# Side chains at an antibody interface with P78833

The target is the protein with UniProt accession P78833: MSFPASTHVYIAKIIGKKGEGDKILDLLSKVNEHVLKSEPFTKTYYFARDAKNPDYIFGLELYDSKEVLENSHKTSNPFLAFANYLTSTHAPLAEPLQLLNFKVVDGHLDKDNLGPDAKDYVLYTEYTGDSATLKQQLTVNPKADTSLIIHSLDDPSLYAVVTRYSKSGIEPGPAEISGATSVSQQVIYSGVGFLNRP

The starting antibody Fv, with heavy and light chains each numbered sequentially: VH: QVQLQQWGAGLLKPSETLSLTCAVYGGSFSSYYWSWIRQPPGKGLEWIGEIYYSGSTDYNPSLQSRVTISVETSKNQFSLKLSSVTAADTAVYYCARERYDYGYLDYWGRGTLVTVSS VL: DIEMTQSPDSLAVSLGERATINCRSSQSVLYSSNNKNYLAWYQQNPGQPPKLLIYWASTRESGVPDRFSGSGSGTDFTLTISSLQAEDVAVYYCQQYYSYPYTFGQGTKVEIK

The two are predicted to dock like this:
């Protein structure tokens, strides 16, 4: 599969205070309804919980261009309601919002089968190391329902991989990459939204 | 209206390093990718590479081993270095703006002729 | 790399007549997900930098006269000048921006017959 060079990926790391995960996901589900109906150039809009911390929300967003993100998505009423909640005097976040910008290196998306009760795991793996070496060594997994390799626009040494398997007993774990100086993996499930626009 | 002004040395000897700078006026620097393109005399256009304001680059593989594009965001400037030049690197060099990140080029500098002596 | 091939290499057209320039890509530049062709056209007058004429295969840039039009999809594209004017004497380039490296056609020189 190929994506245009303009494709823009946003990784959101939303770390809520204890008990905030439900409200954050509820607001994001309303944003997702608007995205599906009104934002056809948004190809992925998926938010889910960290497996170890249900108030830590991981977000994966894929746009045809940063222009779509800036001029369409960020101006919508449901997004503004969500953003206003995050910055309200209620102060629902334990840490400042992290928004990470990436380009797609390679990969594919599949049909969205992810709801609040979905049993599929999503693996988000960060690799830090020599950019050319990581680009050469990271490969798409053709057995995965979603397999994306993405490269940070903010940190040239950072690559990430997003992988989803349908429930098949495949155990999560980072791929062995000899060129990586650092590897971290986050296991995510129980999300709202879609990984591939239905 | 966006304007790009470019400067740098126009005469080089073989093995020297080409160095050009482009300054951006009249528009935002941070929303766009910034490109270098070259054109040998009487020939077509070759895309050299691009840079995002954060420093992320993509280079034409044909030049990748010799090219560095860098940004000075506080000055709204970006630059091109091409090492180990030969007569084949003689060209007019253009800086240009990509419209957002789409890859087509809506504003161009006037060009700088760089001649590498044989 | 996506190779861009233009035809003809040069073209002589009488004032007021139609000029037609073809561009073919070695791979499709159509993104089926958004139905856009990642294809631009540029005009380069003598001694000048290139100037953007058309993007998305058929969308005219602001300030470009109506006599310029782009058409085509996938791998085959056309730039048409419906009534050639003296100021249209230039070299014309197509460019794909679907994938890295971005590539240009070799150019088509348009002259007055």
């Amino acid at each position: 599969m190929s994506f245009p060079a303009s494709t823009h990926v946003y990784i959101a790391k939303i770390i809520g205070k204890k008990g905030e995960g439900d409200k954050i996901l509820d607001l994001l589900s309303k944003v997702n309804e608007h995205v599906l109906k009104s934002e056809p150039f948004t190809k992925t809009y998926y938010f889910a919980r960290d497996a170890k911390n249900p108030d830590y929300i991981f977000g994966l967003e894929l746009y045809d261009s940063k222009e779509v993100l800036e001029n369409s998505h960020k101006t919508s009423n449901p997004f503004l309601a969500f953003a206003n909640y995050l910055t309200s005097t209620h102060a629902p976040l334990a840490e400042p919002l992290q928004l990470l910008n990436f380009k797609v290196v390679d990969g594919h998306l599949d049909k969205d089968n992810l709801g609040p009760d979905a049993k599929d795991y999503v693996l988000y793996t960060e690799y830090t190391g020599d950019s050319a070496t990581l680009k050469q060594q990271l490969t798409v997994n053709p057995k995965a329902d979603t397999s994306l390799i993405i490269h940070s626009l903010d940190d040239p040494s950072l690559y990430a991989v997003v992988t989803r398997y349908s429930k098949s007993g495949i155990e999560p774990g980072p791929a062995e990459i000899s060129g990586a100086t650092s590897v971290s993996q986050q296991v995510i499930y129980s999300g709202v939204g879609f990984l591939n626009r239905p | 209206q966006v304007q790009l002004q470019q400067w740098g040395a126009g005469l080089l000897k073989p093995s020297e390093t080409l160095s050009l700078t482009c300054a951006v006026y009249g528009g935002s620097f941070s929303s766009y990718y910034w490109s270098w393109i070259r054109q040998p005399p009487g020939k077509g256009l070759e895309w050299i590479g691009e840079i995002y304001y954060s420093g992320s680059t993509d280079y034409n593989p044909s030049l990748q081993s010799r090219v560095t594009i860098s940004v000075e965001t506080s000055k709204n400037q970006f630059s091109l270095k091409l090492s180990s030049v030969t007569a084949a690197d003689t060209a007019v060099y253009y800086c240009a703006r990509e419209r957002y990140d789409y890859g087509y080029l809506d504003y161009w500098g006037r060009g700088t002729l760089v001649t590498v002596s044989s | 790399d996506i190779e861009m091939t233009q035809s003809p290499d040069s073209l002589a057209v009488s004032l007021g007549e139609r000029a037609t320039i073809n561009c073919r890509s070695s791979q499709s530049v159509l993104y089926s997900s958004n139905n856009k062709n990642y294809l631009a056209w540029y005009q380069q007058n003598p001694g000048q930098p290139p100037k953007l004429l058309i993007y998305w295969a058929s969308t005219r840039e602001s300030g470009v006269p109506d006599r310029f039009s782009g058409s085509g999809s996938g791998t085959d594209f056309t730039l048409t000048i419906s009534s050639l004017q003296a100021e249209d004497v230039a070299v014309y380039y197509c460019q794909q921006y679907y994938s890295y490296p971005y590539t240009f056609g070799q150019g088509t020189k348009v002259e007055i017959k």

Every structure and outcome here is a computer prediction, with no laboratory measurement behind it.

## Heavy CDR-H2 and CDR-H3

Variant 1 carries heavy D58N, Q64K and D101E. Of the old residues, only heavy D101 engages the target, packing against and hydrogen bonding to target S65 and K66, the latter through its backbone. This sequence is predicted to bind about as tightly as the start, which is kept. The longer E101 retains target K66 but trades S65 for S6 and H8, perhaps an even exchange. Heavy N58 makes no lasting contact, and heavy K64 brings a positive charge near target K135.

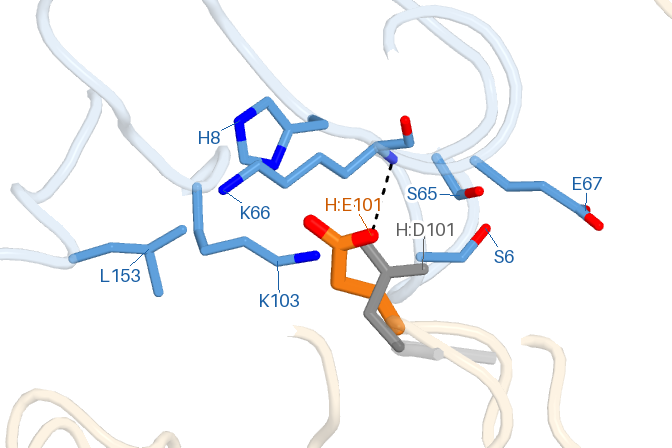
Heavy D101E near target S6, H8, S65 and K66, with the old side chain gray, the new one orange and target residues blue. These views use one predicted model apiece and draw its polar contacts as dashes; the text follows the consensus of the predictions, so the two can differ.

Variant 2 combines heavy Y53H, S56Y, D58Y and Y102W. Heavy Y53 and D58 have no stable partners, S56 rests on target L153, and Y102 hydrogen bonds to target S65 and E67. The variant is predicted to bind more avidly and becomes the best design so far. Heavy Y56 spreads over target K103, H151 and L153, while heavy W102 covers target D64, S65 and V68 and still bonds to E67. Heavy H53 stays free, and Y58 only grazes target K135. Larger rings may bury more surface, though no single mutation can take the credit.

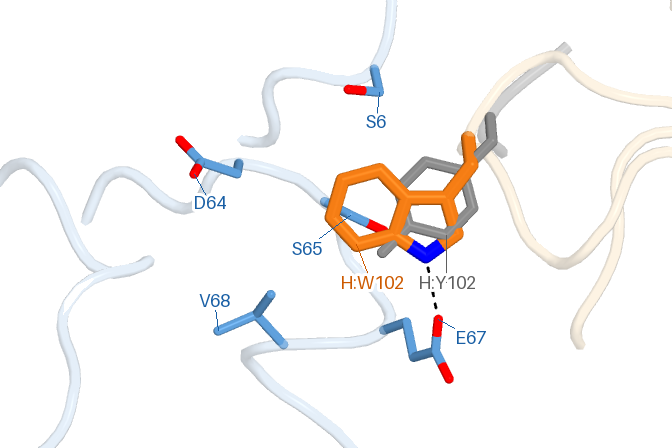
Heavy Y102W beside target D64, S65, E67 and V68.

## Around target D64

Variant 3 pairs heavy W102G with light N34R. Heavy W102 lies across target D64, S65 and V68, while light N34 touches target F41 and hydrogen bonds to D64. With these mutations, the binder's predicted hold loosens greatly, and both are dropped. No reliable bound arrangement emerges, so new contacts cannot be read. Glycine removes a broad ring and arginine adds bulk and charge, and either could be responsible.

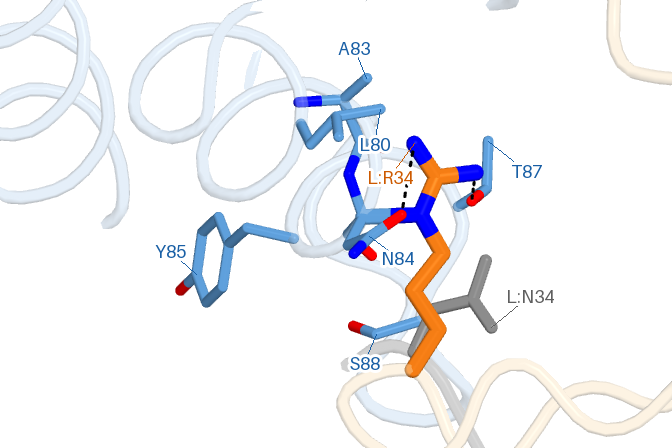
Light N34R, with the old binder laid onto the new pose near target L80, A83, N84 and Y85.

## The heavy-chain rim near target K135

Variant 4 makes heavy H53Y, Y58N and Q64K. Among the old residues, only Y58 reaches the target, brushing its K135. The change is computed to be roughly neutral for affinity and is not kept. None of the new residues finds a steady partner, which suggests that heavy H53 and Y58 added little to variant 2.

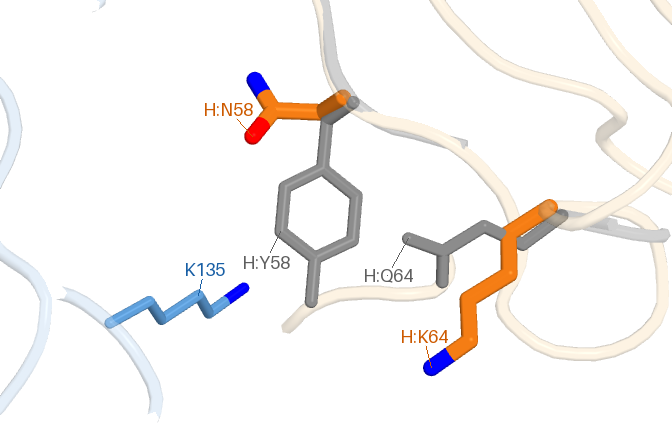
Heavy Y58N and Q64K with target K135.

Variant 5 makes only heavy Y58N and Q64K, again replacing the ring that skims target K135 and a free framework glutamine. It is predicted to be about equivalent to the best design so far, which stands. Heavy N58 is unengaged, heavy K64 approaches the like-charged target K135, and heavy D101 gains a salt bridge to target K103. These charge effects may be small or may cancel.

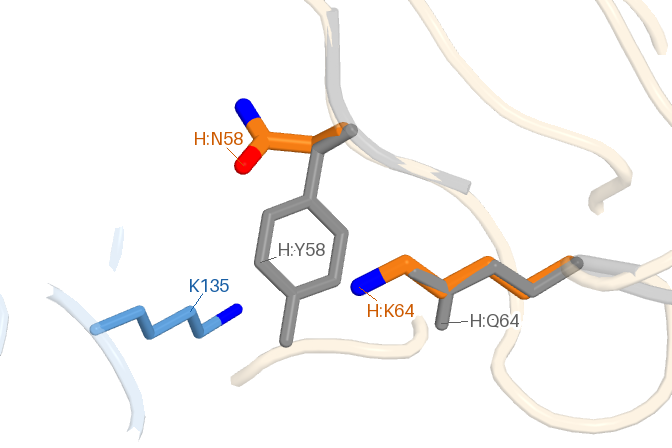
Heavy Q64K and Y58N, drawn alongside target K135.

## Heavy-chain loops at the target helix

Variant 6 introduces heavy Y58D, Y100W and W102Y. Heavy Y58 grazes target K135, heavy Y100 leans on target E67 and bonds to N71, and heavy W102 covers target D64, S65 and V68. The variant is expected to be slightly better able to bind, and all three mutations are carried forward. Heavy W100 spans target K66, E67 and E70, heavy Y102 sits against target S65 and E67, and heavy D58 is free. Wider coverage of the helix at heavy position 100 may compensate for the smaller ring at 102, but the source of the gain is uncertain.

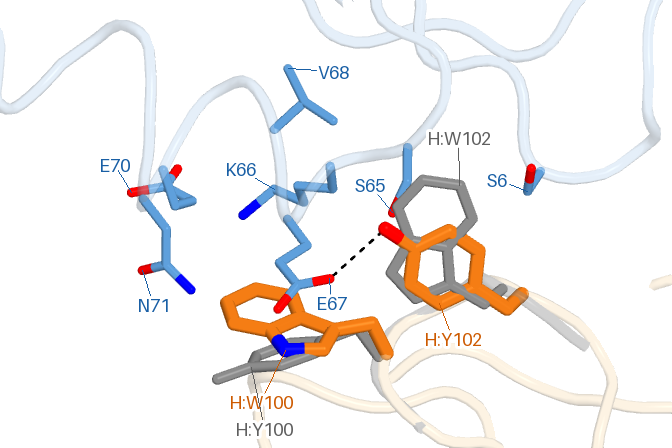
Heavy W102Y and Y100W along target S65, K66, E67, E70 and N71.

Variant 7 is heavy Y52W alone. The tyrosine lies against target K66 and L153 and hydrogen bonds to K66. The new sequence is predicted to bind with much the same tightness, so tyrosine stays. Heavy W52 keeps only the packing against target K66, while heavy Y56 extends to target S152. The tyrosine's hydrogen bond therefore seems dispensable.

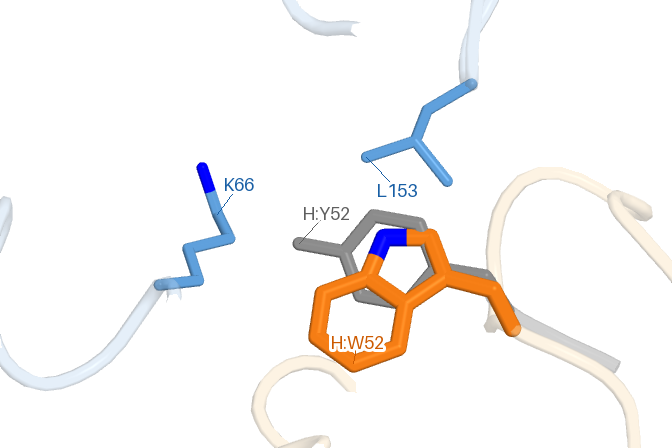
Heavy Y52W with target K66 and L153.

Variant 8 carries heavy W100Y and Y102W with light N35Y. The old heavy rings together cover target S65, K66, E67 and E70, whereas light N35 has no regular partner. The variant is expected to bind about as well as the best design so far and is set aside. Heavy Y100 recovers its bond to target N71, heavy W102 regains target D64 and V68, and light Y35 remains unengaged. The two arrangements of rings appear nearly interchangeable.

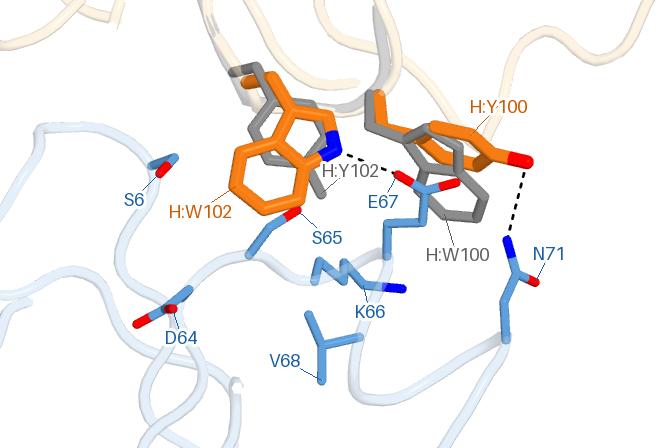
Heavy Y102W and W100Y near target D64, S65, E67, V68 and N71.

Variant 9 joins heavy Y33F and Y102W. Heavy Y33 touches target K103, and heavy Y102 touches target S65 and E67. The modelled hold on the target is essentially unchanged, and neither mutation is kept. Heavy W102 again reaches target D64 and V68, but heavy F33, lacking the hydroxyl, leaves target K103 and only brushes L153. Heavy D101 forms a salt bridge to that lysine, so gains and losses plausibly balance.

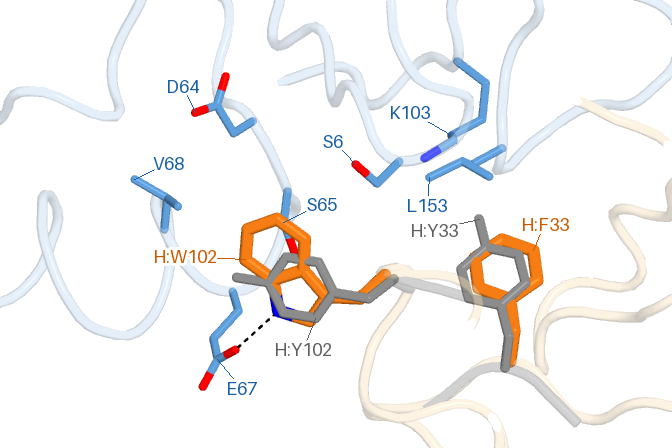
Heavy Y102W and Y33F with target D64, V68, K103 and L153.

Variant 10 combines heavy S31D, Y33F, H53D, W100Y and Y102W. Heavy S31 and H53 are free, Y33 meets target K103, and the CDR-H3 rings both contact target E67. The change is predicted to enhance affinity slightly, making this the best design so far. Heavy D31 forms a salt bridge with target K66, although it also nears the like-charged E70. Heavy R99 pairs with target E67, and heavy D101 with target K103. The rings behave much as in variants 8 and 9, and heavy D53 has no steady contact. Since those ring mutations were neutral before, the new aspartates are plausible contributors, perhaps through better charge matching.

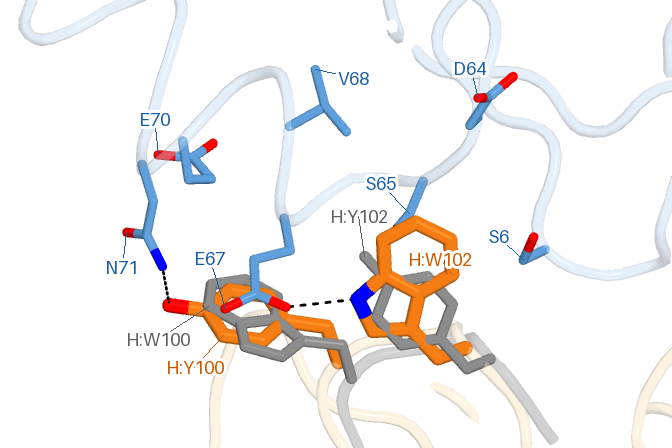
Heavy Y102W and W100Y against target D64, S65, E67, V68 and N71.

## Light CDR-L1 and CDR-L3

Variant 11 makes light Y31W, S33E and N34R. Light Y31 rests on target P4, light S33 bonds to target K43, and light N34 contacts target F41 and D64. The result is predicted to be a far poorer binder and is discarded. Yet light W31 spreads across target S2, F3, P4 and K43, while light E33 and R34 form salt bridges to target K43 and D64, respectively. These attractive contacts do not explain the loss. Light N34R, shared with variant 3, is a suspect, though neither variant isolates it.

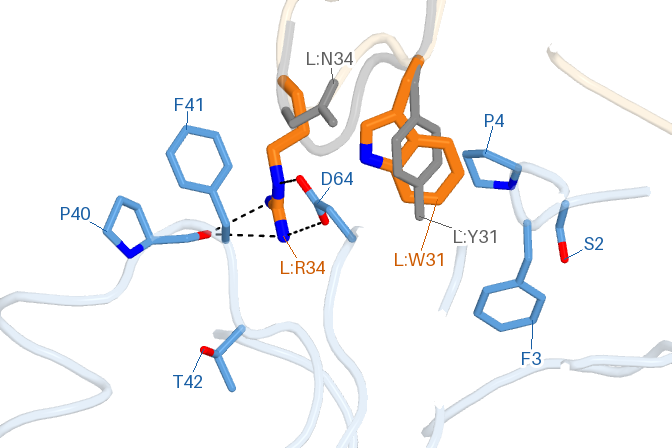
Light Y31W and N34R among target S2, F3, P4, P40, F41 and D64.

Variant 12 carries light K36Q, S99T and Y102W. Light K36 lies against target F41, while light Y102 contacts target A5 and light S99 skims it. The variant is expected to be about as able to bind and is not adopted. Light Q36 only grazes target F41, and light T99 and W102 meet target A5 as their predecessors do. A small alanine may offer a larger ring little extra surface.

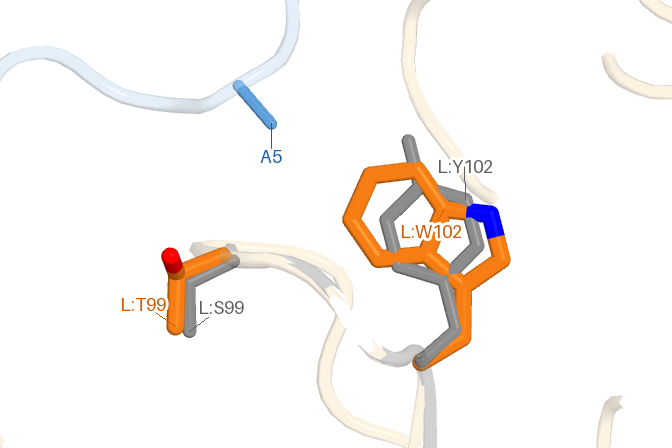
Light Y102W and S99T around target A5.

## Contacts with target K66 and the light-chain surface

Variant 13 combines heavy D31G and D53H with light Y102W. Heavy D31 pairs with target K66, heavy D53 is free, and light Y102 touches target A5. This sequence is predicted to bind slightly more loosely and is dropped. Neither heavy G31 nor H53 engages the target, while light W102 still meets target A5. Because variant 12 tolerates that tryptophan, the heavy mutations are the likelier cause, through lost charge or glycine's flexibility.

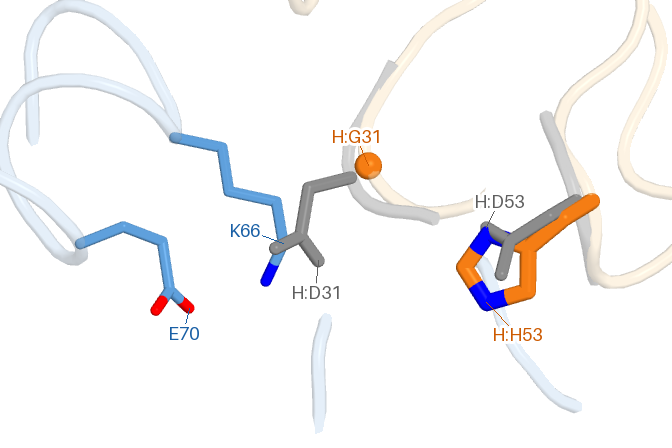
Heavy D31G and D53H with target K66 and E70.

Variant 14 joins heavy D31Q to light N34I and K36W. Heavy D31 bridges to target K66, both light residues touch target F41, and light N34 bonds to target D64. The variant is predicted to bind about as well as the best design so far, which stays. Heavy Q31 merely brushes target E70 and N71, while light I34 and W36 both lie against target F41. Either the lost salt bridge and hydrogen bond matter little, or hydrophobic packing makes up for them.

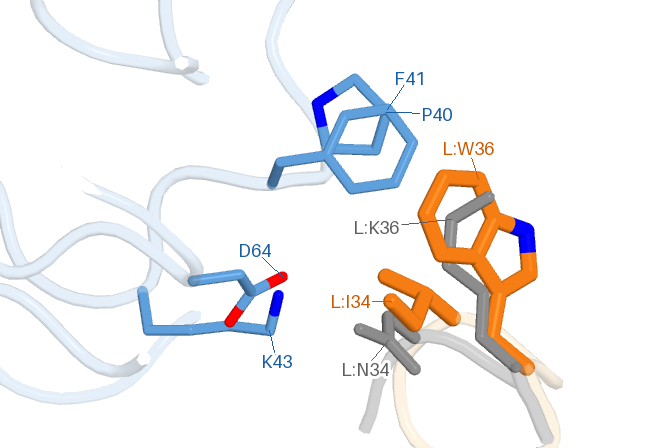
Light N34I and K36W near target P40, F41, K43 and D64.

## The interface as a whole

The overall best is variant 10, predicted to bind far better than the start. It differs by heavy S31D, Y33F, Y53D, S56Y and Y102W, with the light chain unchanged.

Its sequence: VH: QVQLQQWGAGLLKPSETLSLTCAVYGGSFSDYFWSWIRQPPGKGLEWIGEIYDSGYTDYNPSLQSRVTISVETSKNQFSLKLSSVTAADTAVYYCARERYDWGYLDYWGRGTLVTVSS VL: DIEMTQSPDSLAVSLGERATINCRSSQSVLYSSNNKNYLAWYQQNPGQPPKLLIYWASTRESGVPDRFSGSGSGTDFTLTISSLQAEDVAVYYCQQYYSYPYTFGQGTKVEIK

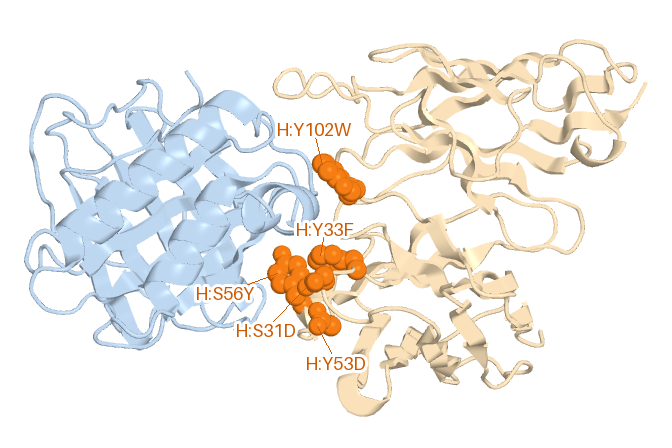
The final complex, with the target pale blue, the binder pale orange and side chains that differ from the start as orange spheres.

The predictions favor broad aromatic contacts from the heavy chain. Tyrosine at heavy 56 covers target K103 and H151 to L153, and it is present in every improved design, though never tested alone. Heavy 52, 100 and 102 accept tyrosine or tryptophan against the target helix that begins at K66. Around these rings, the predictions modestly favor complementary charge: acids at heavy 31 and 101 for target K66 and K103, and heavy R99 for target E67. No individual salt bridge is shown to be essential.

On the light chain, they favor keeping the starting residues: tyrosines at 31, 38, 98, 100 and 102 around target P4 and A5, and small polar side chains at light 33 and 34 for target K43 and D64. Mutations at heavy 58 and 64 appear to offer little. The choices to avoid are glycine at heavy 102 and arginine at light 34, including the latter with light W31 and E33, since these occur only in combinations with large predicted losses.